# Mutating a minibinder against a WGR domain-containing protein

The target was a WGR domain-containing protein from Mucilaginibacter gossypii.

Target sequence: MLKLYKKDAAVINYWETWDKDDKTGLIHWGIVGEVGQNEEIHSSLLSSFRKKIQTIINKKIDEGYRHVDIDDHYTLLIEYIIEGIGTPEDIEKRTRLQNKMDEVLGWTGLGHCDGGSTGGGTMEVCCLVIDFDLAKTVIEVALQNTEFANYVRIYDENQ

Starting binder: SLENLLELAKRVQRGNFVYVFKSKKSFLRVFKAFAYVQTGGNLEKAKEGVKIASKKFKEGKLKVDRDPKEVAKEILEEMKKQ

Predicted complex (target, then binder):
Amino acid sequence: MLKLYKKDAAVINYWETWDKDDKTGLIHWGIVGEVGQNEEIHSSLLSSFRKKIQTIINKKIDEGYRHVDIDDHYTLLIEYIIEGIGTPEDIEKRTRLQNKMDEVLGWTGLGHCDGGSTGGGTMEVCCLVIDFDLAKTVIEVALQNTEFANYVRIYDENQ
Amino acid sequence: SLENLLELAKRVQRGNFVYVFKSKKSFLRVFKAFAYVQTGGNLEKAKEGVKIASKKFKEGKLKVDRDPKEVAKEILEEMKKQ
Repeated sequence: MLKLYKKDAAVINYWETWDKDDKTGLIHWGIVGEVGQNEEIHSSLLSSFRKKIQTIINKKIDEGYRHVDIDDHYTLLIEYIIEGIGTPEDIEKRTRLQNKMDEVLGWTGLGHCDGGSTGGGTMEVCCLVIDFDLAKTVIEVALQNTEFANYVRIYDENQ
Repeated sequence: SLENLLELAKRVQRGNFVYVFKSKKSFLRVFKAFAYVQTGGNLEKAKEGVKIASKKFKEGKLKVDRDPKEVAKEILEEMKKQ
């Protein structure tokens, strides 16, 4: 797994790669906040898909794409009120939300879900994102008219 | 922010807490709240504990499947011996 970013004037571009199987790699790219595009890279007799992808990686780095350290991500929390330590149903809802956030943030290049908690009167999901305001907007749209629409806030831990 | 830390600290004091962590970052957030509580509200000791926990993650001596309450207790005891 590798994810790279390049900041241009008004947008951030993302480019990522992962293995699909023993003979095929995937690349996925676009503008952060938008679903982007993907392409399969296949092994051939002369070159493995890993070697082909490494050549593409080197080109992206030359174009100015860089890794963003996990510590340079925003920590975005989605908070819900529950009673006490919560119920098994609350824990199941948190798990579904974690999976949904991982899908939504992953496909838009914004980031990923990093965990969650239930207890102390609160159910909460923690996401790591490279752009807080854009991620909040995308999440609000994704949660609208779903079982997750009743959050009390979406906030930046460090603000 | 300090306000968010204080709110999380109140939550972890109120009772049992179920959590899932995928990386050190979400783990250390909850760890810091436990360390803050366990030091009687000492932010500087909680921050020092976070630095030690972060080093243990880099060295492979700490994994996200550990209980952050227990890890905070262990690290704060190590700090007392220094």

The structures and binding effects were all predicted by a model, so experiments might show something different.

## F17K+R29K

With F17K+R29K, predicted binding was weaker than for the starting design, which remained the parent. In binder helix 2, R29 had lain against target L77, hydrogen-bonded to Y155 and formed salt bridges with E124 and E157. Lysine, lacking arginine's broad guanidinium group, kept only the E157 bridge. New hydrogen bonds from binder loop residue K17 to target S117, G119 and T122 apparently did not compensate.

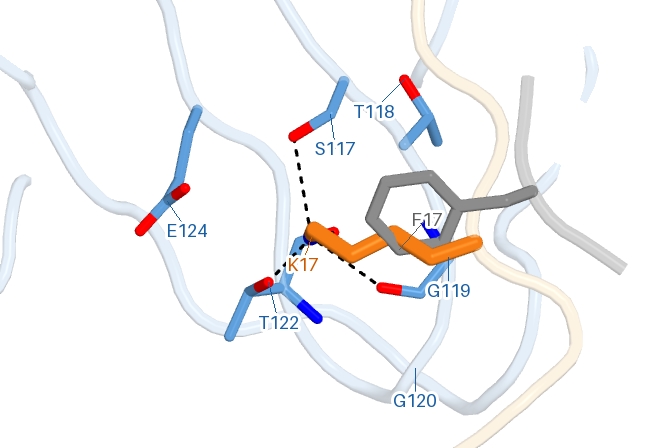
F17K near target S117, G119 and T122, with the old side chain gray, the new one orange and target residues blue. Here and below, any dashes link polar atoms that lie close in one sampled model; the discussion ignores those that don't recur across predictions.

## E7A+N16T+V18P+S23Y

The modelled interface deteriorated sharply with E7A+N16T+V18P+S23Y, and the mutant could not be placed reliably. In the parent, binder E7 paired with target R153, V18 made a backbone hydrogen bond with target T118, and S23 hydrogen-bonded to target D114. Proline may have disrupted the binder's strand, or tyrosine may have been too bulky, but neither was tested alone.

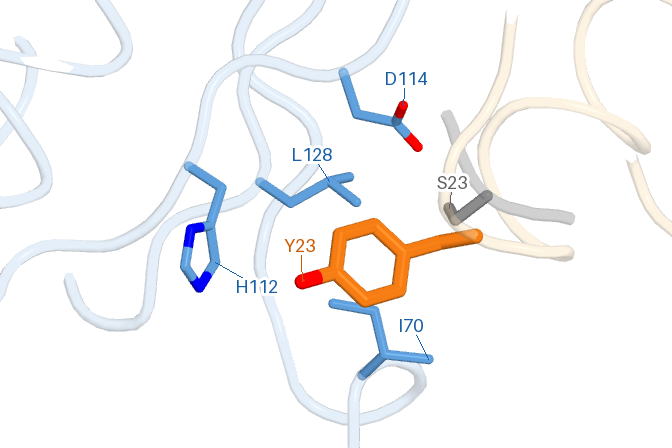
S23Y beside target I70, H112, D114 and L128.

## F21Y+R29I

F21Y+R29I was predicted to diminish binding greatly. Binder strand position 21 only grazed the target with either ring. Binder I29 rested against target T75 and E157 but offered none of arginine's salt bridges or hydrogen bonding, which made it the likelier cause.

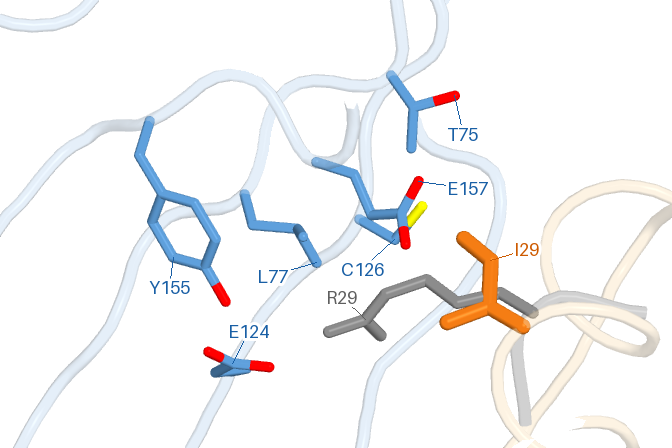
R29I among target T75, L77, E124, Y155 and E157.

## F17Y+V18M

Predicted binding was essentially unchanged by F17Y+V18M, so the parent stayed. Binder Y17 still lay along target S117 and G119, adding a hydrogen bond to S117. Binder M18 preserved valine's contact with target I91 and backbone pairing with T118, but lost a backbone hydrogen bond to R94.

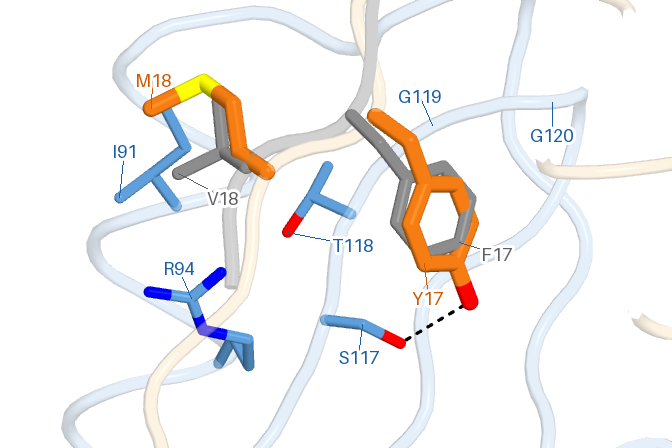
F17Y+V18M with target I91, R94 and S117 through G120.

## E7F+R29F

E7F+R29F gave far weaker predicted binding, with no dependable bound arrangement. Phenylalanines could not reproduce the salt bridges from binder E7 to target R153 or from binder R29 to target E124 and E157. This charged surface probably needed charged partners.

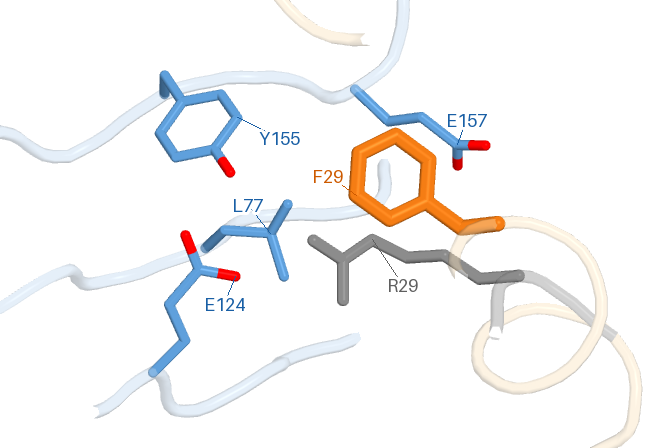
R29F with target L77, E124, Y155 and E157.

## R11T+F17N

Predicted binding was also much reduced by R11T+F17N, and the mutant's placement was uncertain. From helix 1, the parent's R11 reached target S117 and T122 and formed a salt bridge with E124, while its F17 covered target S117 and G119. The shorter, neutral replacements presumably left that patch poorly engaged.

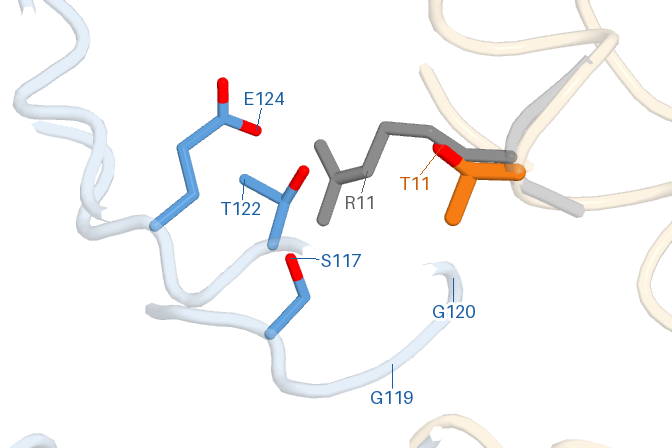
R11T overlaid on the parent's pose, near target S117, T122 and E124.

## V20E+K22F

The modelled interface improved with V20E+K22F, and this mutant became the parent. On the binder's strand, V20 had contributed only a backbone bond to target G116. Glutamate kept it and added a salt bridge to R94 and a hydrogen bond to Q98, both on a target helix.

In the following binder loop, F22 gave up lysine's salt bridge with target D102 but spread across C113, D114 and G115, retaining the backbone bond to D114. Glycine leaves a strand's surface open, which may suit a flat ring. Either mutation could have driven the gain.

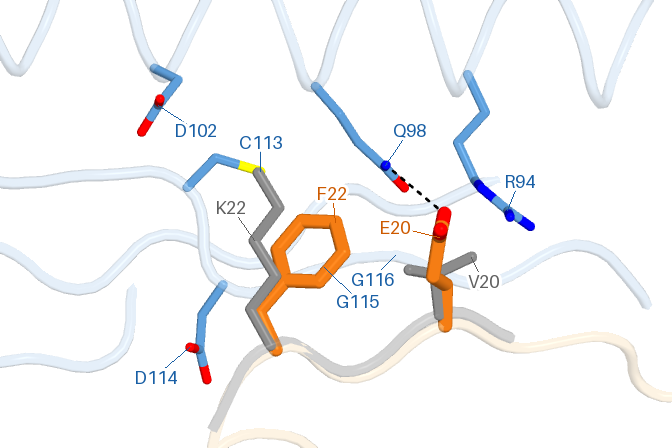
V20E+K22F with target R94, Q98, D102 and C113 through G116.

## V18T+F21L

V18T+F21L was predicted to boost binding further, and both mutations were carried forward. Threonine, like valine, is β-branched and suits a strand. Binder T18 kept its backbone pairing with target T118 and added a side-chain hydrogen bond to that residue's backbone. Binder L21 merely brushed target D114, as phenylalanine had, so the contacts did not explain any contribution from it.

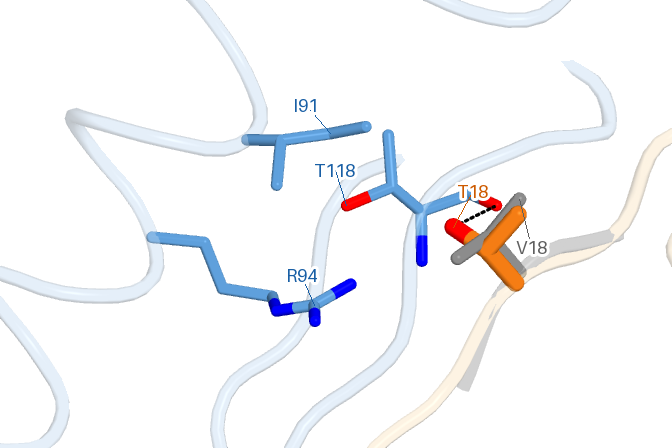
V18T near target I91, R94 and T118.

## R14A+K24S+K25Q+S54H

Predicted binding was stronger with R14A+K24S+K25Q+S54H, making this the new parent. In binder helix 3, H54 hydrogen-bonded to target D71, whereas serine had made no lasting contact. In helix 2, binder Q25 stayed against target I70 and L128 but lost lysine's bond to the H73 backbone.

Binder A14 lost a hydrogen bond to target G120, and binder S24 lost a salt bridge to target D71. The histidine may have outweighed these losses, or shedding positive charge may have helped in ways the contacts did not show.

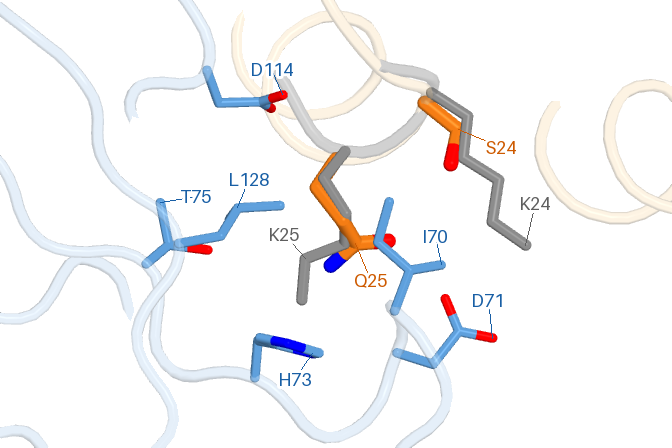
K24S+K25Q near target I70, D71, H73 and L128.

## T18E+Q25K

T18E+Q25K left predicted binding about the same and was not kept. Binder E18 exchanged threonine's side-chain hydrogen bond for contact with target I91 and a salt bridge to R94, while binder K25 regained the target H73 backbone. Since binder E20 already paired with target R94, another glutamate may have had little to add.

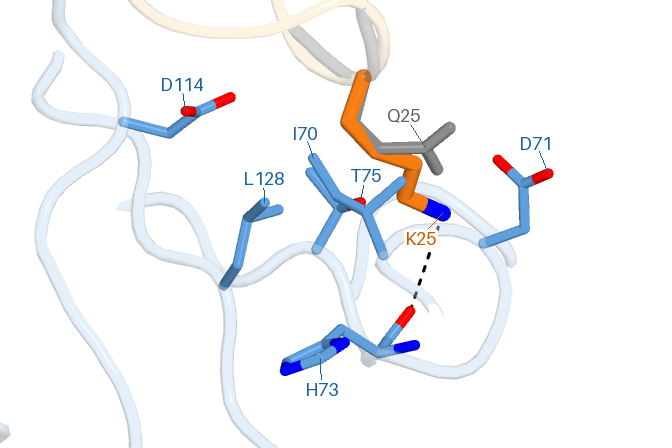
Q25K beside target I70, H73 and L128.

## R11W+N16D+E20N+R29E

Under R11W+N16D+E20N+R29E, the modelled interface deteriorated severely, leaving no trustworthy complex. The binder lost both arginines that paired with target E124, along with the glutamate that paired with target R94. Binder E29 would probably repel target E124 and E157, and binder D16 put a charge where asparagine had touched the target's hydrophobic I85.

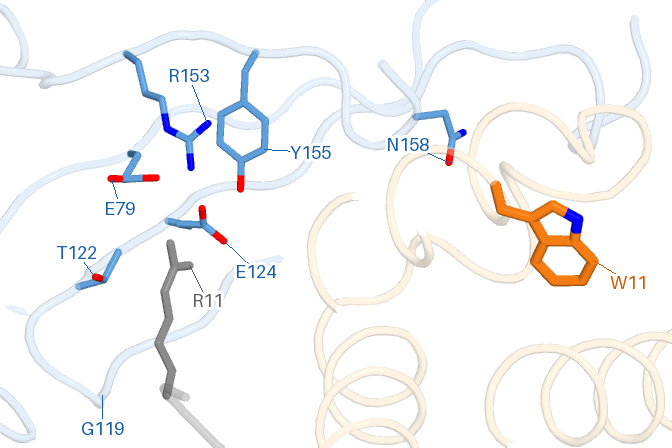
R11W superimposed on the parent's pose, with target E79, T122, E124 and R153.

## N4Q+T18S+Q25K+Q38L

Predicted binding was reduced by N4Q+T18S+Q25K+Q38L. In helix 1, binder N4 had hydrogen-bonded to the backbone of target D156, E157 and Q159, and the longer glutamine missed the E157 bond. Binder S18 bonded its side chain to target R94 rather than T118, binder K25 reached target H73 again, and binder L38 stayed clear of the target. Binder R11 also lost its bridge to target E79, so several small shifts may have added up.

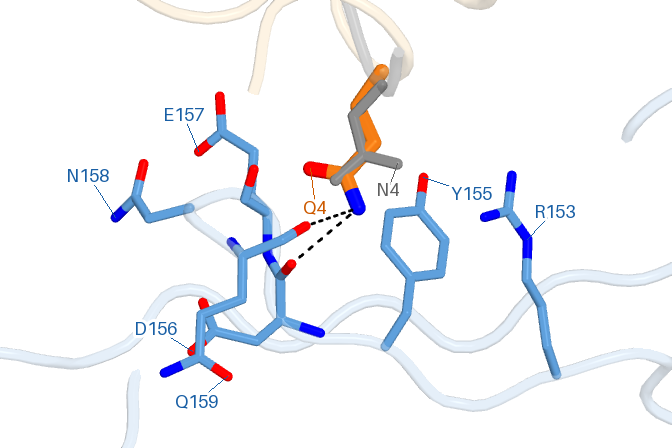
N4Q alongside target Y155 through Q159.

## R11H+F22N

R11H+F22N made predicted binding much weaker. Binder H11 still touched target G120 and T122, but arginine's salt bridges to E79 and E124 were gone. Binder N22 held on to target D114 without covering C113 and G115, and binder E20 lost its bridge to target R94. Both charge pairing and packing probably mattered.

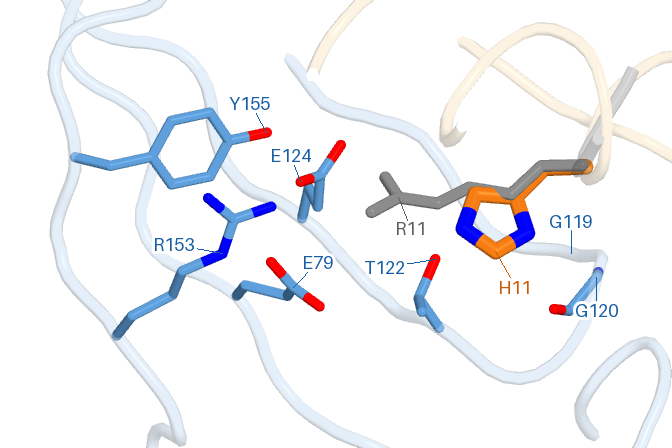
R11H near target E79, G120, T122 and E124.

## E7R+Q25Y

E7R+Q25Y was predicted to diminish binding substantially. In helix 1, binder E7 had formed a salt bridge with target R153 despite lying near E79. Arginine instead set a positive charge against R153. Binder Y25 retained the contacts with target I70 and L128 and added D71, so the charge reversal seemed the more plausible cause.

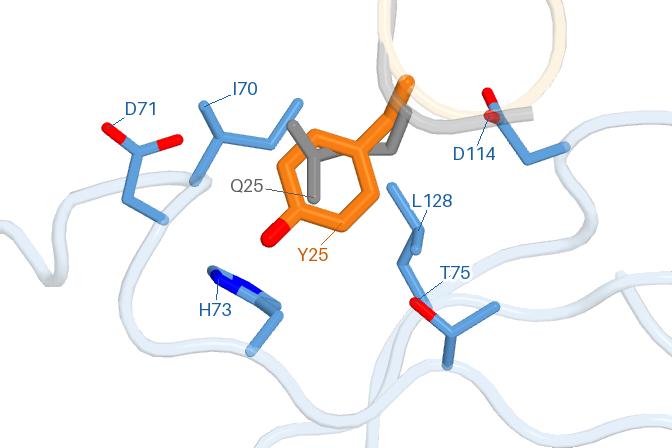
Q25Y with target I70, D71 and L128.

## E7S+Y19I+F22I+Q25N

The modelled interface deteriorated markedly with E7S+Y19I+F22I+Q25N. Binder S7 no longer engaged target R153, and binder I22 lost the ring's contact with target C113. Binder I19 still met target S117, while binder N25 kept its packing and gained a hydrogen bond to target T75. That pointed toward positions 7 and 22, although binder R11 also let go of target E79.

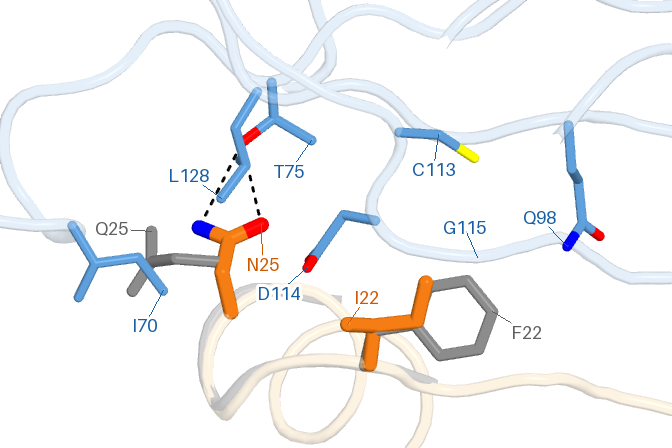
F22I+Q25N with target I70, T75, C113 through G115 and L128.

## S1G+E7D+R11Q+H54N

Predicted binding was far weaker for S1G+E7D+R11Q+H54N, even though binder D7 preserved the bridge to target R153. Neutral binder Q11 hydrogen-bonded to target S117 but could not form salt bridges with E79 or E124, possibly the main loss. Binder G1 and N54 also lost hydrogen bonds to target Q159 and D71, respectively, and binder E20 no longer paired with target R94.

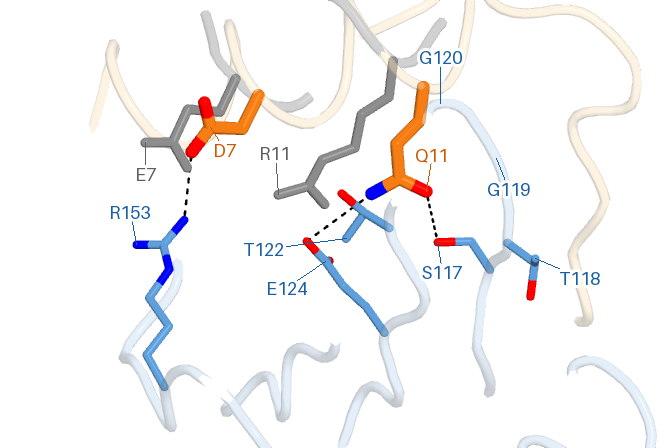
E7D+R11Q near target S117, T122, E124 and R153.

## R11F+E20D+S24D+Q25F

R11F+E20D+S24D+Q25F greatly reduced predicted binding, and the model found no convincing placement. Binder F11 lacked the charge to pair with target E79 and E124. Binder D20 may have fallen short of target R94 and Q98, and binder D24 may have repelled target D71.

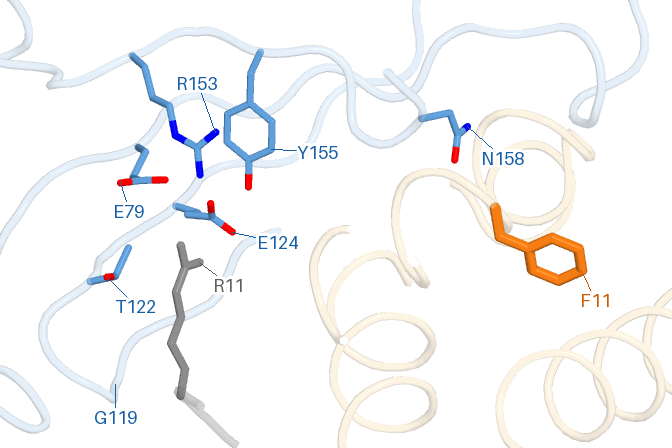
R11F laid onto the parent's pose, beside target E79, T122 and E124.

## The best design

The best design carried R14A+V18T+V20E+F21L+K22F+K24S+K25Q+S54H. Its predicted binding was far stronger than the starting design's, and its interface was modelled with confidence.

Final binder: SLENLLELAKRVQAGNFTYELFSSQSFLRVFKAFAYVQTGGNLEKAKEGVKIAHKKFKEGKLKVDRDPKEVAKEILEEMKKQ

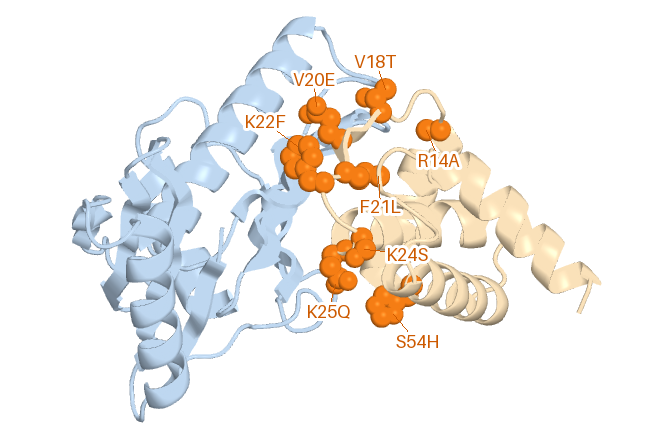
The whole final complex, with the target pale blue, the binder pale orange and side chains that differ from the start as orange spheres.

## What this target wants from a binder

The predictions favored a binder whose backbone at positions 18, 20 and 22 paired with target T118, G116 and D114, with binder S23 and S26 also bonding to D114. Along that stretch, the preferred combination had threonine at 18, glutamate at 20 facing target R94 and Q98, and phenylalanine at 22 over target C113 through G115. These arrived with other mutations, so their separate worth remained unresolved.

On the binder's helices, the predictions favored arginines at 11 and 29 for target E79, E124 and E157, an acid at 7 for target R153, and asparagine at 4 for the target's C-terminal backbone. Binder Q25 supplied packing against target I70 and L128, while binder H54 and K58 gave target D71 polar partners.

Binder positions 17 and 18 tolerated some variation, and positive charges at 14, 24 and 25 appeared dispensable. The changes to avoid were replacements of binder E7, R11 or R29. None was tested alone, but every mutant that included one had weaker predicted binding, usually by a large margin.